# Tuning a minibinder against Rrp41

The target is the archaeal exosome complex component Rrp41.

Target sequence: MSGHTDMVLVNEEGIRIDGRRTDEKRPIRIEAGVLKNADGSCYLEIGKNKVLCAVYGPRECRPRHLQDPTKAIIQCKYNMEAYSVTDRKRPGTDRRSVEISKLISEALSSVVQLELYPRASIDVYIEILQANAGTRCAGLTAASVALADAGIPMRDIVPAIACGKADDKVLLDLNKEEDNYGQADVPLAIVPSTDEIVLLQMDGNMTREELEYGLDMAFKAAHEVSDIQKDALRRRYTEISKKEGESDE

Starting binder: MYQRFSLFRKGDDIHINFYDDDDDDDDDDFVTLDEFIEIIKSKFFPDYEVIYDDDGKSATFQKR

This is the structural model for those sequences.
């Protein structure tokens, strides 16, 4: 994808159009347990992105032909609402949503203890309510929280964030303009306890040195995102404990 | 921007797809496929062996 702009995305001092330094994430807000009818849920904001995730299961796998007799499967559906984007949607976006759904499912499958639930599915619905770049990372980050909120055993939470390049500068966490008019986008998801990579993509071009620097920056930031995810879950548990104590009295 | 690499986990293995097979590869400064693999292996998967698939479009990292 390419666009053209005369605007300076990153000035010579490394200040971006939204006022961030090159190594700075957008503001993040995460709330767990936001949907009463889901087994687990998460609402997430990062910059102008707004994401809602619902988790159901483990439950009977449907359709049955996808069933695995030895473990659960994760069925992820990543959807971008028509009102969430400023551009007109085209038929090709369904293929992108299917690809992203598969990537998120594979990443989450690597941390969920699926063998505990043979013949079941864990159904993960990700709705991008407002899109402003980095939505696959935002979706995966929210889905990881929603799975934990559902009480599904996982070996770790999964944070995701991207690095990239615009105006010949390596940047953390691209906004919409940087993604549209920039030079590279490199989304990353990790398992913080082991530093394993469970998703890594590269669009566009970087030199070797730029990629190494960008990955180091993204890894550090992913660990920070995991702390925000864990804080949201701790706040949710505190809320539940207070409500149960008051109700019992 | 066009997608060049996609790396994802599948079971105990790590899979990589490559998408940039044709073209205009005279820019010596951009990271190559071999450099991308080397960075990922050396920094993040040092205990994994890289096995390139015969189709030239994918590779697998397998733990030794």

All structures and binding outcomes here are computed by a model, not measured.

## Candidate 1: Arg4Ala, Leu7Phe, Phe30Met

In the starting binder, our first parent, Arg4 hydrogen-bonds to target Met202 and Asn205, Leu7 lies against target Ile197 and Leu200, and Phe30 meets target Asn205. With these mutations in place, the binder is predicted to fall far short of the parent.

The model cannot place it reliably, so no contacts explain the result. Lost hydrogen bonding or crowding at position 7 could contribute.

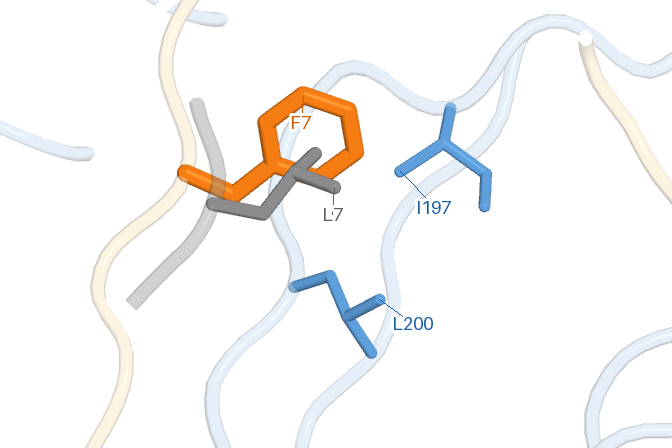
Leu7Phe beside target Ile197 and Leu200, with the old side chain gray, the new one orange and target residues blue. Dashes in these pictures mark polar contacts in a single prediction; a bond that most other predictions lack is treated as absent in the text.

## Candidate 2: Phe8Ile, Glu35Gln, Phe36Met

Phe8, on the binder's first strand, touches target Leu103. On its helix, Glu35 meets target Arg208, and Phe36 meets target Leu200 and Leu211. The modelled complex holds together less tightly than the parent's.

Ile8 adds target Glu106, but Gln35 and Met36 only graze the target. Losing the ring against two leucines may be the cost.

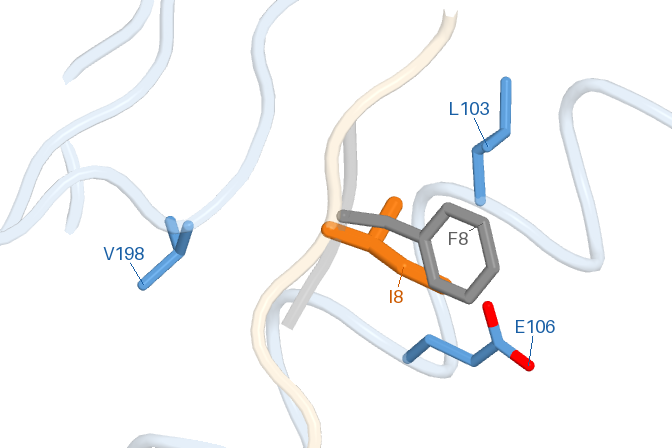
Phe8Ile with target Leu103, Glu106 and Val198.

## Candidate 3: Gln3Arg, Ser6Leu

Binder Gln3 rests against target Asp203, and Ser6 hydrogen-bonds to target Gln201. For predicted binding, this pair is strongly detrimental.

Arg3 makes a backbone hydrogen bond to target Gly204, while Leu6 trades its predecessor's bond for packing against target Leu103 and Gln201. Binder Met1 loses target Asp179, Gln183 and Ala184, suggesting an unsettled N-terminus.

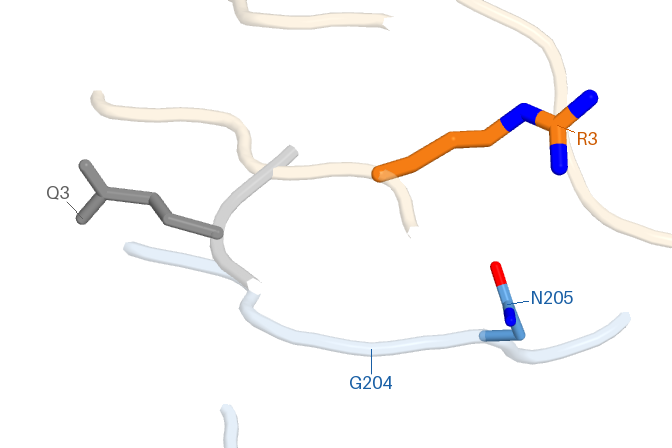
Gln3Arg near target Gly204 and Asn205, with the old binder laid onto the new pose.

## Candidate 4: Glu38Asp, Ile39Leu, Phe45Tyr

On the binder's helix, Glu38 forms a salt bridge with target Arg208, and Ile39 touches target Arg208 and Glu212. Loop residue Phe45 leans on target Ile197. This variant is a keeper, predicted to bind better, and becomes the parent.

Asp38 keeps the bridge, Leu39 reaches target Leu211, and Tyr45 hydrogen-bonds to the backbone of target Ile197. Binder Lys43 gains a salt bridge to target Glu212. Better hydrophobic fit and charge pairing probably help, though no mutation is tested alone.

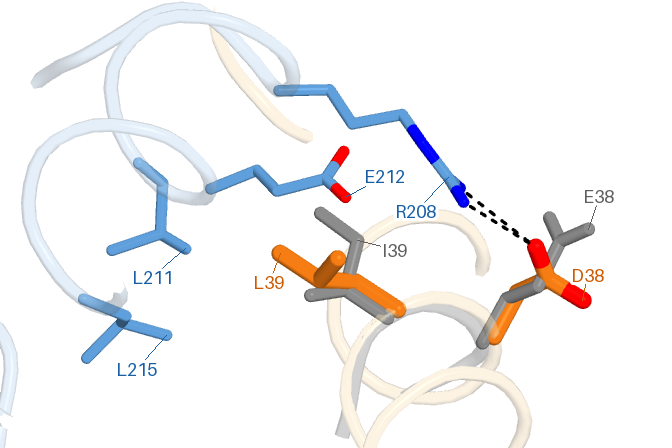
Ile39Leu and Glu38Asp with target Arg208, Leu211, Glu212 and Leu215.

## Candidate 5: Gln3Arg, Phe8Leu, Arg9Lys

In this parent, Gln3 touches target Asp203 and Phe8 touches target Glu106. Arg9 lies along target Ser110 and Val198 and pairs with Glu196. By the model's reckoning, the variant is a weaker binder.

Lys9 keeps the salt bridge, and Leu8 adds target Leu103 and Leu199. Arg3 again bonds to target Gly204 while binder Met1 loses packing, which may outweigh those gains.

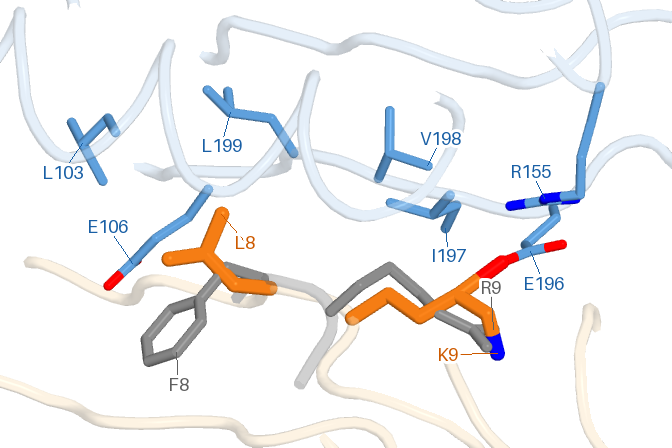
Arg9Lys and Phe8Leu amid target residues including Leu103, Glu106, Glu196 and Leu199.

## Candidate 6: Phe8Met, Phe44Lys

Binder Phe8 contacts target Glu106, and the helix's Phe44 sits against target Ile197 and Phe219. With both mutations in place, the binder is expected to underperform the parent.

Met8 adds target Leu199, and Lys44 bridges to target Asp195 but leaves Ile197. Binder Ser6 also loses its hydrogen bond. The new charge pair may be poor compensation for a ring on a hydrophobic patch.

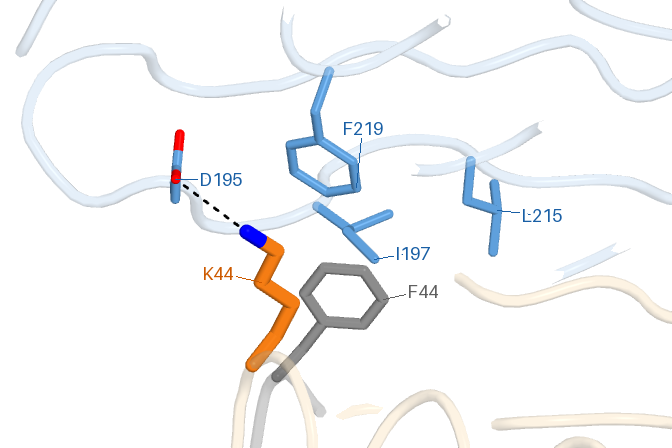
Phe44Lys with target Asp195, Ile197, Leu215 and Phe219.

## Candidate 7: Phe30Tyr, Tyr45Ile

Both positions lie in binder loops, Phe30 against target Asn205 and Tyr45 bonded to target Ile197. The complex is predicted to be about as tight as the parent's, and the parent stays.

Tyr30 keeps the same contact, while Ile45 makes no lasting one. The Tyr45 hydrogen bond therefore looks dispensable, unless the two mutations offset each other.

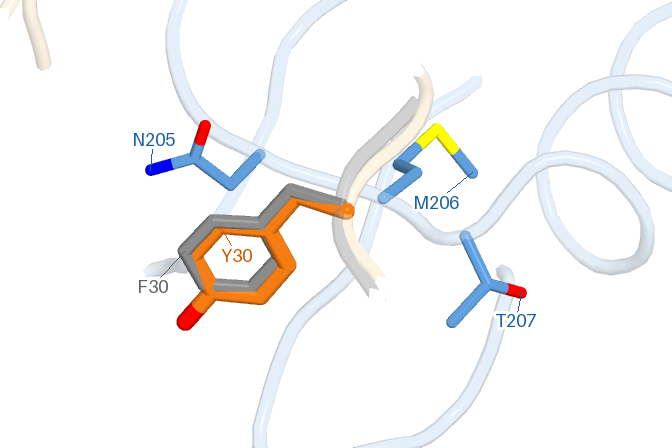
Phe30Tyr beside target Asn205, Met206 and Thr207.

## Candidate 8: Asp29Asn, Leu39Tyr

Binder loop residue Asp29 skims target Met206, Thr207 and Arg208, while Leu39 nestles against target Leu211 and Glu212. For modelled binding, these mutations are highly detrimental.

Asn29 stays peripheral, Tyr39 exchanges target Leu211 for Leu215, and binder Met1 loses packing. The ring may be too bulky here, and removing a negative charge near target Arg208 could also hurt.

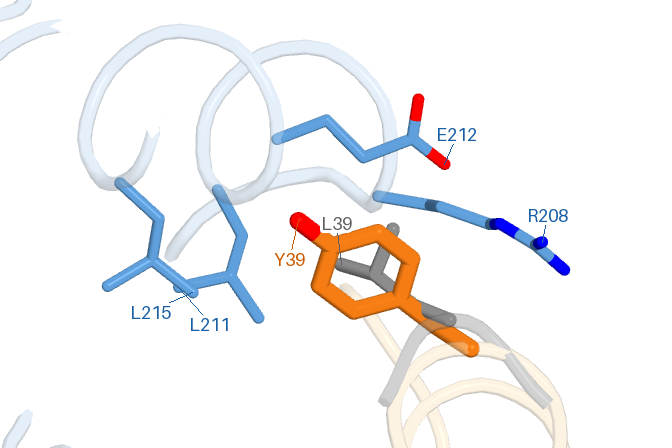
Leu39Tyr with target Arg208, Leu211, Glu212 and Leu215.

## Candidate 9: Phe5Met, Val31Ile

Binder Phe5 and Val31 both touch target Met202, and their backbones bond to target Met202 and Met206, respectively. This variant is one to drop, with weaker predicted binding.

Both new residues keep the old contacts, so these do not explain the result. Binder Met1 loses target Gln183, Ala184 and Asp185, perhaps reflecting a shift in pose.

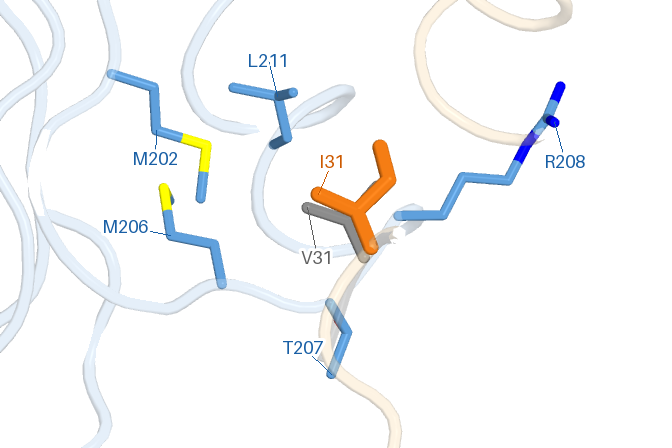
Val31Ile among target Met202, Met206, Thr207, Arg208 and Leu211.

## Candidate 10: Gln3Arg, Phe5Met

Binder Gln3 and Phe5 touch neighbouring residues on a target strand, Asp203 and Met202. The model rates this variant a weaker binder than the parent.

Met5 preserves its contacts, Arg3 bonds to target Gly204, and binder Arg4 gains a salt bridge to target Asp203. Binder Met1 again loses packing, which the new bridge apparently cannot repay.

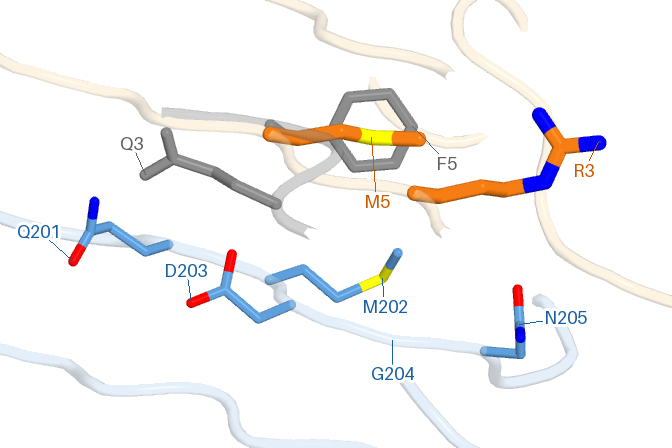
Phe5Met and Gln3Arg along target Gln201 through Asn205.

## Candidate 11: Phe8Leu, Lys10Arg, Asp26Val

Binder Phe8 touches target Glu106, while Lys10 and Asp26 have no stable target partners. With these mutations in place, the binder is predicted to trail the parent.

Leu8 adds target Leu103 and Leu199, Arg10 pairs with target Glu106, and Val26 brushes target Asn205. As in candidate 6, binder Ser6 loses its bond to target Gln201, a possible reason the extra contacts do not pay.

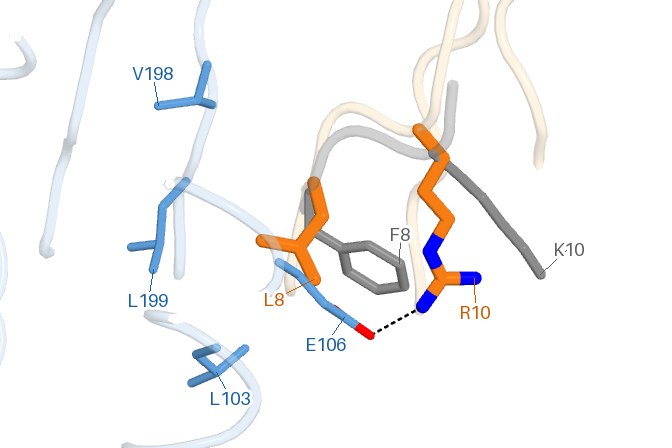
Phe8Leu and Lys10Arg with target Leu103, Glu106, Val198 and Leu199.

## Candidate 12: Gln3Arg, Arg9Gln

Binder Gln3 meets target Asp203, and Arg9 forms the salt bridge to target Glu196. The computed complex is less tightly bound than the parent's.

Gln9 offers only a hydrogen bond there and leaves target Ser110 and Val198. The missing charge probably matters, but Arg3 once more bonds to target Gly204 as binder Met1 loosens, so the causes cannot be separated.

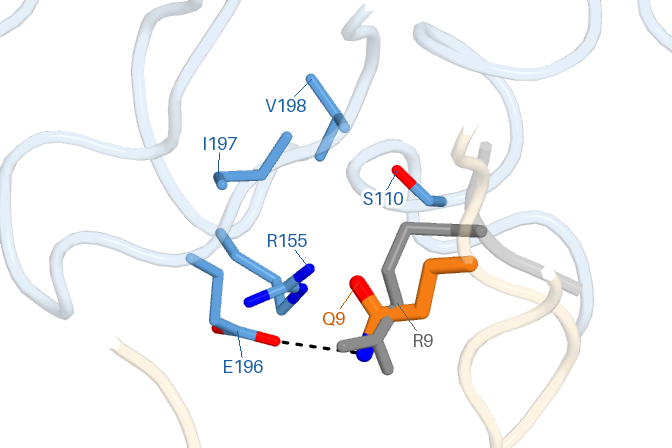
Arg9Gln with target Ser110, Arg155, Glu196, Ile197 and Val198.

## Candidate 13: Gln3Phe, Asp38Tyr

Binder Gln3 lies against target Asp203, and Asp38 pairs with target Arg208. For predicted binding, the two mutations are severely detrimental.

Phe3 only grazes target Met202 and Asp203, Tyr38 finds no steady partner, and binder Met1 loses packing. The rings seem to give up polar partners without finding hydrophobic ones to settle against.

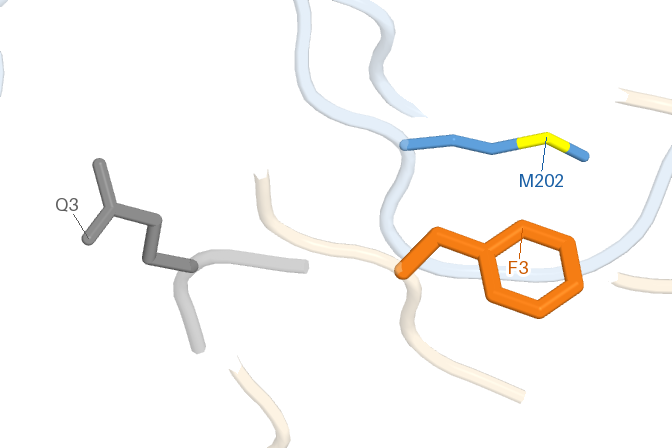
Gln3Phe near target Met202, with the old binder laid onto the new pose.

## Candidate 14: Arg9Tyr, Leu39Lys

Binder Arg9 pairs with target Glu196, and Leu39 contacts target Leu211 and Glu212. This variant is a drop, expected to bind far worse.

No dependable pose emerges, so any reason is conjecture. Tyrosine cannot keep the salt bridge, and lysine would put a charge beside the target's greasy Leu211.

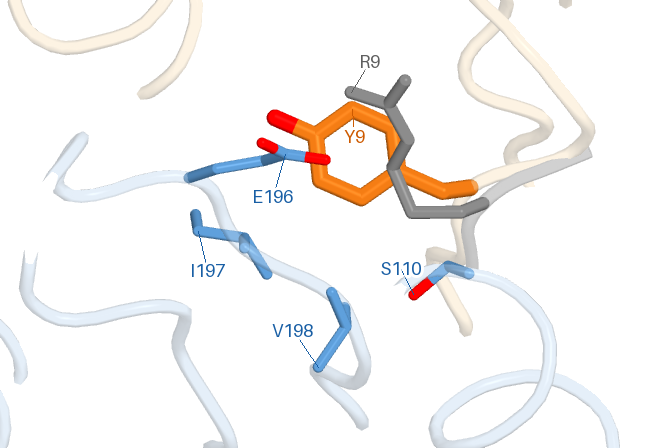
Arg9Tyr near target Ser110, Glu196, Ile197 and Val198, with the variant laid onto the parent's pose.

## Candidate 15: Arg9Lys, Ile14Leu

Binder Arg9 contacts target Ser110, Glu196 and Val198, while Ile14, on the second strand, has no consistent target contact. By the model's reckoning, the variant is a stronger binder, and it becomes the parent.

Lys9 retains the salt bridge, Leu14 brushes target Ile197, and binder Tyr45 gains packing against that residue as Leu7 loses it. A subtle repacking may explain the gain. Arg9Lys also appears in the weaker candidate 5, so its companions evidently matter.

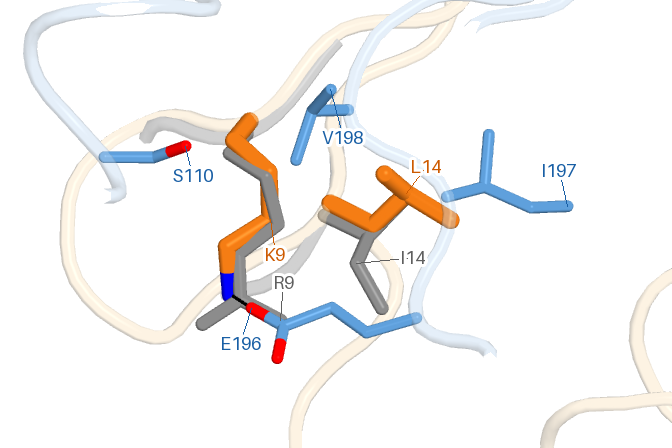
Arg9Lys and Ile14Leu with target Ser110, Glu196, Ile197 and Val198.

## Candidate 16: Tyr2Ile, Leu7Phe, Leu39Ile

Binder Tyr2 and Leu7 make backbone bonds to target Gly204 and Leu200, respectively, and Leu39 touches target Leu211 and Glu212. With these mutations in place, the binder is predicted to do far worse than the parent.

Both bonds survive, and Phe7 adds target Ile197. Ile39 trades target Leu211 for Arg208, and binder Lys43 loses its bridge to target Glu212. Undoing these gains from candidate 4 probably hurts, and Phe7, shared with candidate 1, is also suspect.

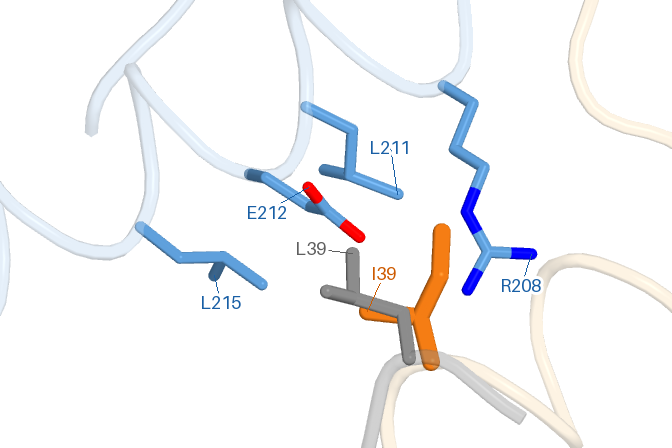
Leu39Ile with target Arg208, Leu211, Glu212 and Leu215.

## What Rrp41 wants from a binder

The best predicted design is candidate 15, carrying Arg9Lys, Ile14Leu, Glu38Asp, Ile39Leu and Phe45Tyr.

Final binder: MYQRFSLFKKGDDLHINFYDDDDDDDDDDFVTLDEFIDLIKSKFYPDYEVIYDDDGKSATFQKR

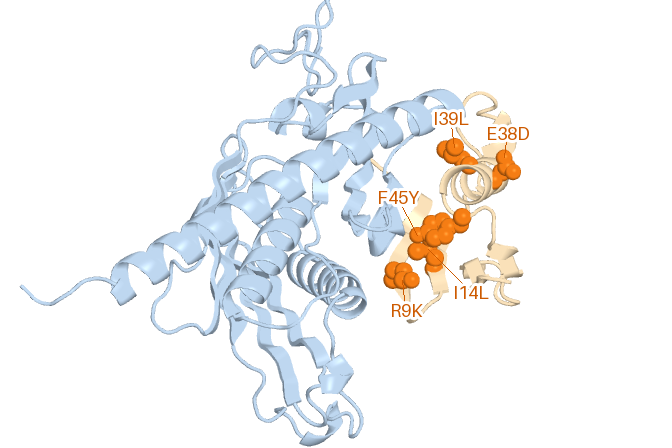
The final complex, with the target pale blue, the binder pale orange and side chains that differ from the start as orange spheres.

The predictions favor a binder whose backbone, from Tyr2 to Leu7, pairs with target Leu200, Met202 and Gly204. They also favor keeping binder Met1 against target Gln183, Ala184 and Asp185, and the small, polar Ser6 bonded to target Gln201. Every candidate that loses either feature fares worse.

Hydrophobic packing comes from binder Phe5, Leu7, Val31, Phe36, Leu39, Ile40 and Phe44, which cover target Ile197, Leu200, Met202, Leu211 and Phe219. Leucine appears the best fit tried at position 39. Around this core, the model favors complementary charges: a positive residue at 9 for target Glu196, an acid at 38 for target Arg208, and Lys43 for target Glu212 and Asp216. Binder positions 30 and 45 seem more tolerant.

Because the mutations come in groups, individual blame is uncertain. Still, the predictions argue against replacing binder Gln3 or Phe8, putting rings at 7, 9, 38 or 39, and trading established packing for an extra salt bridge.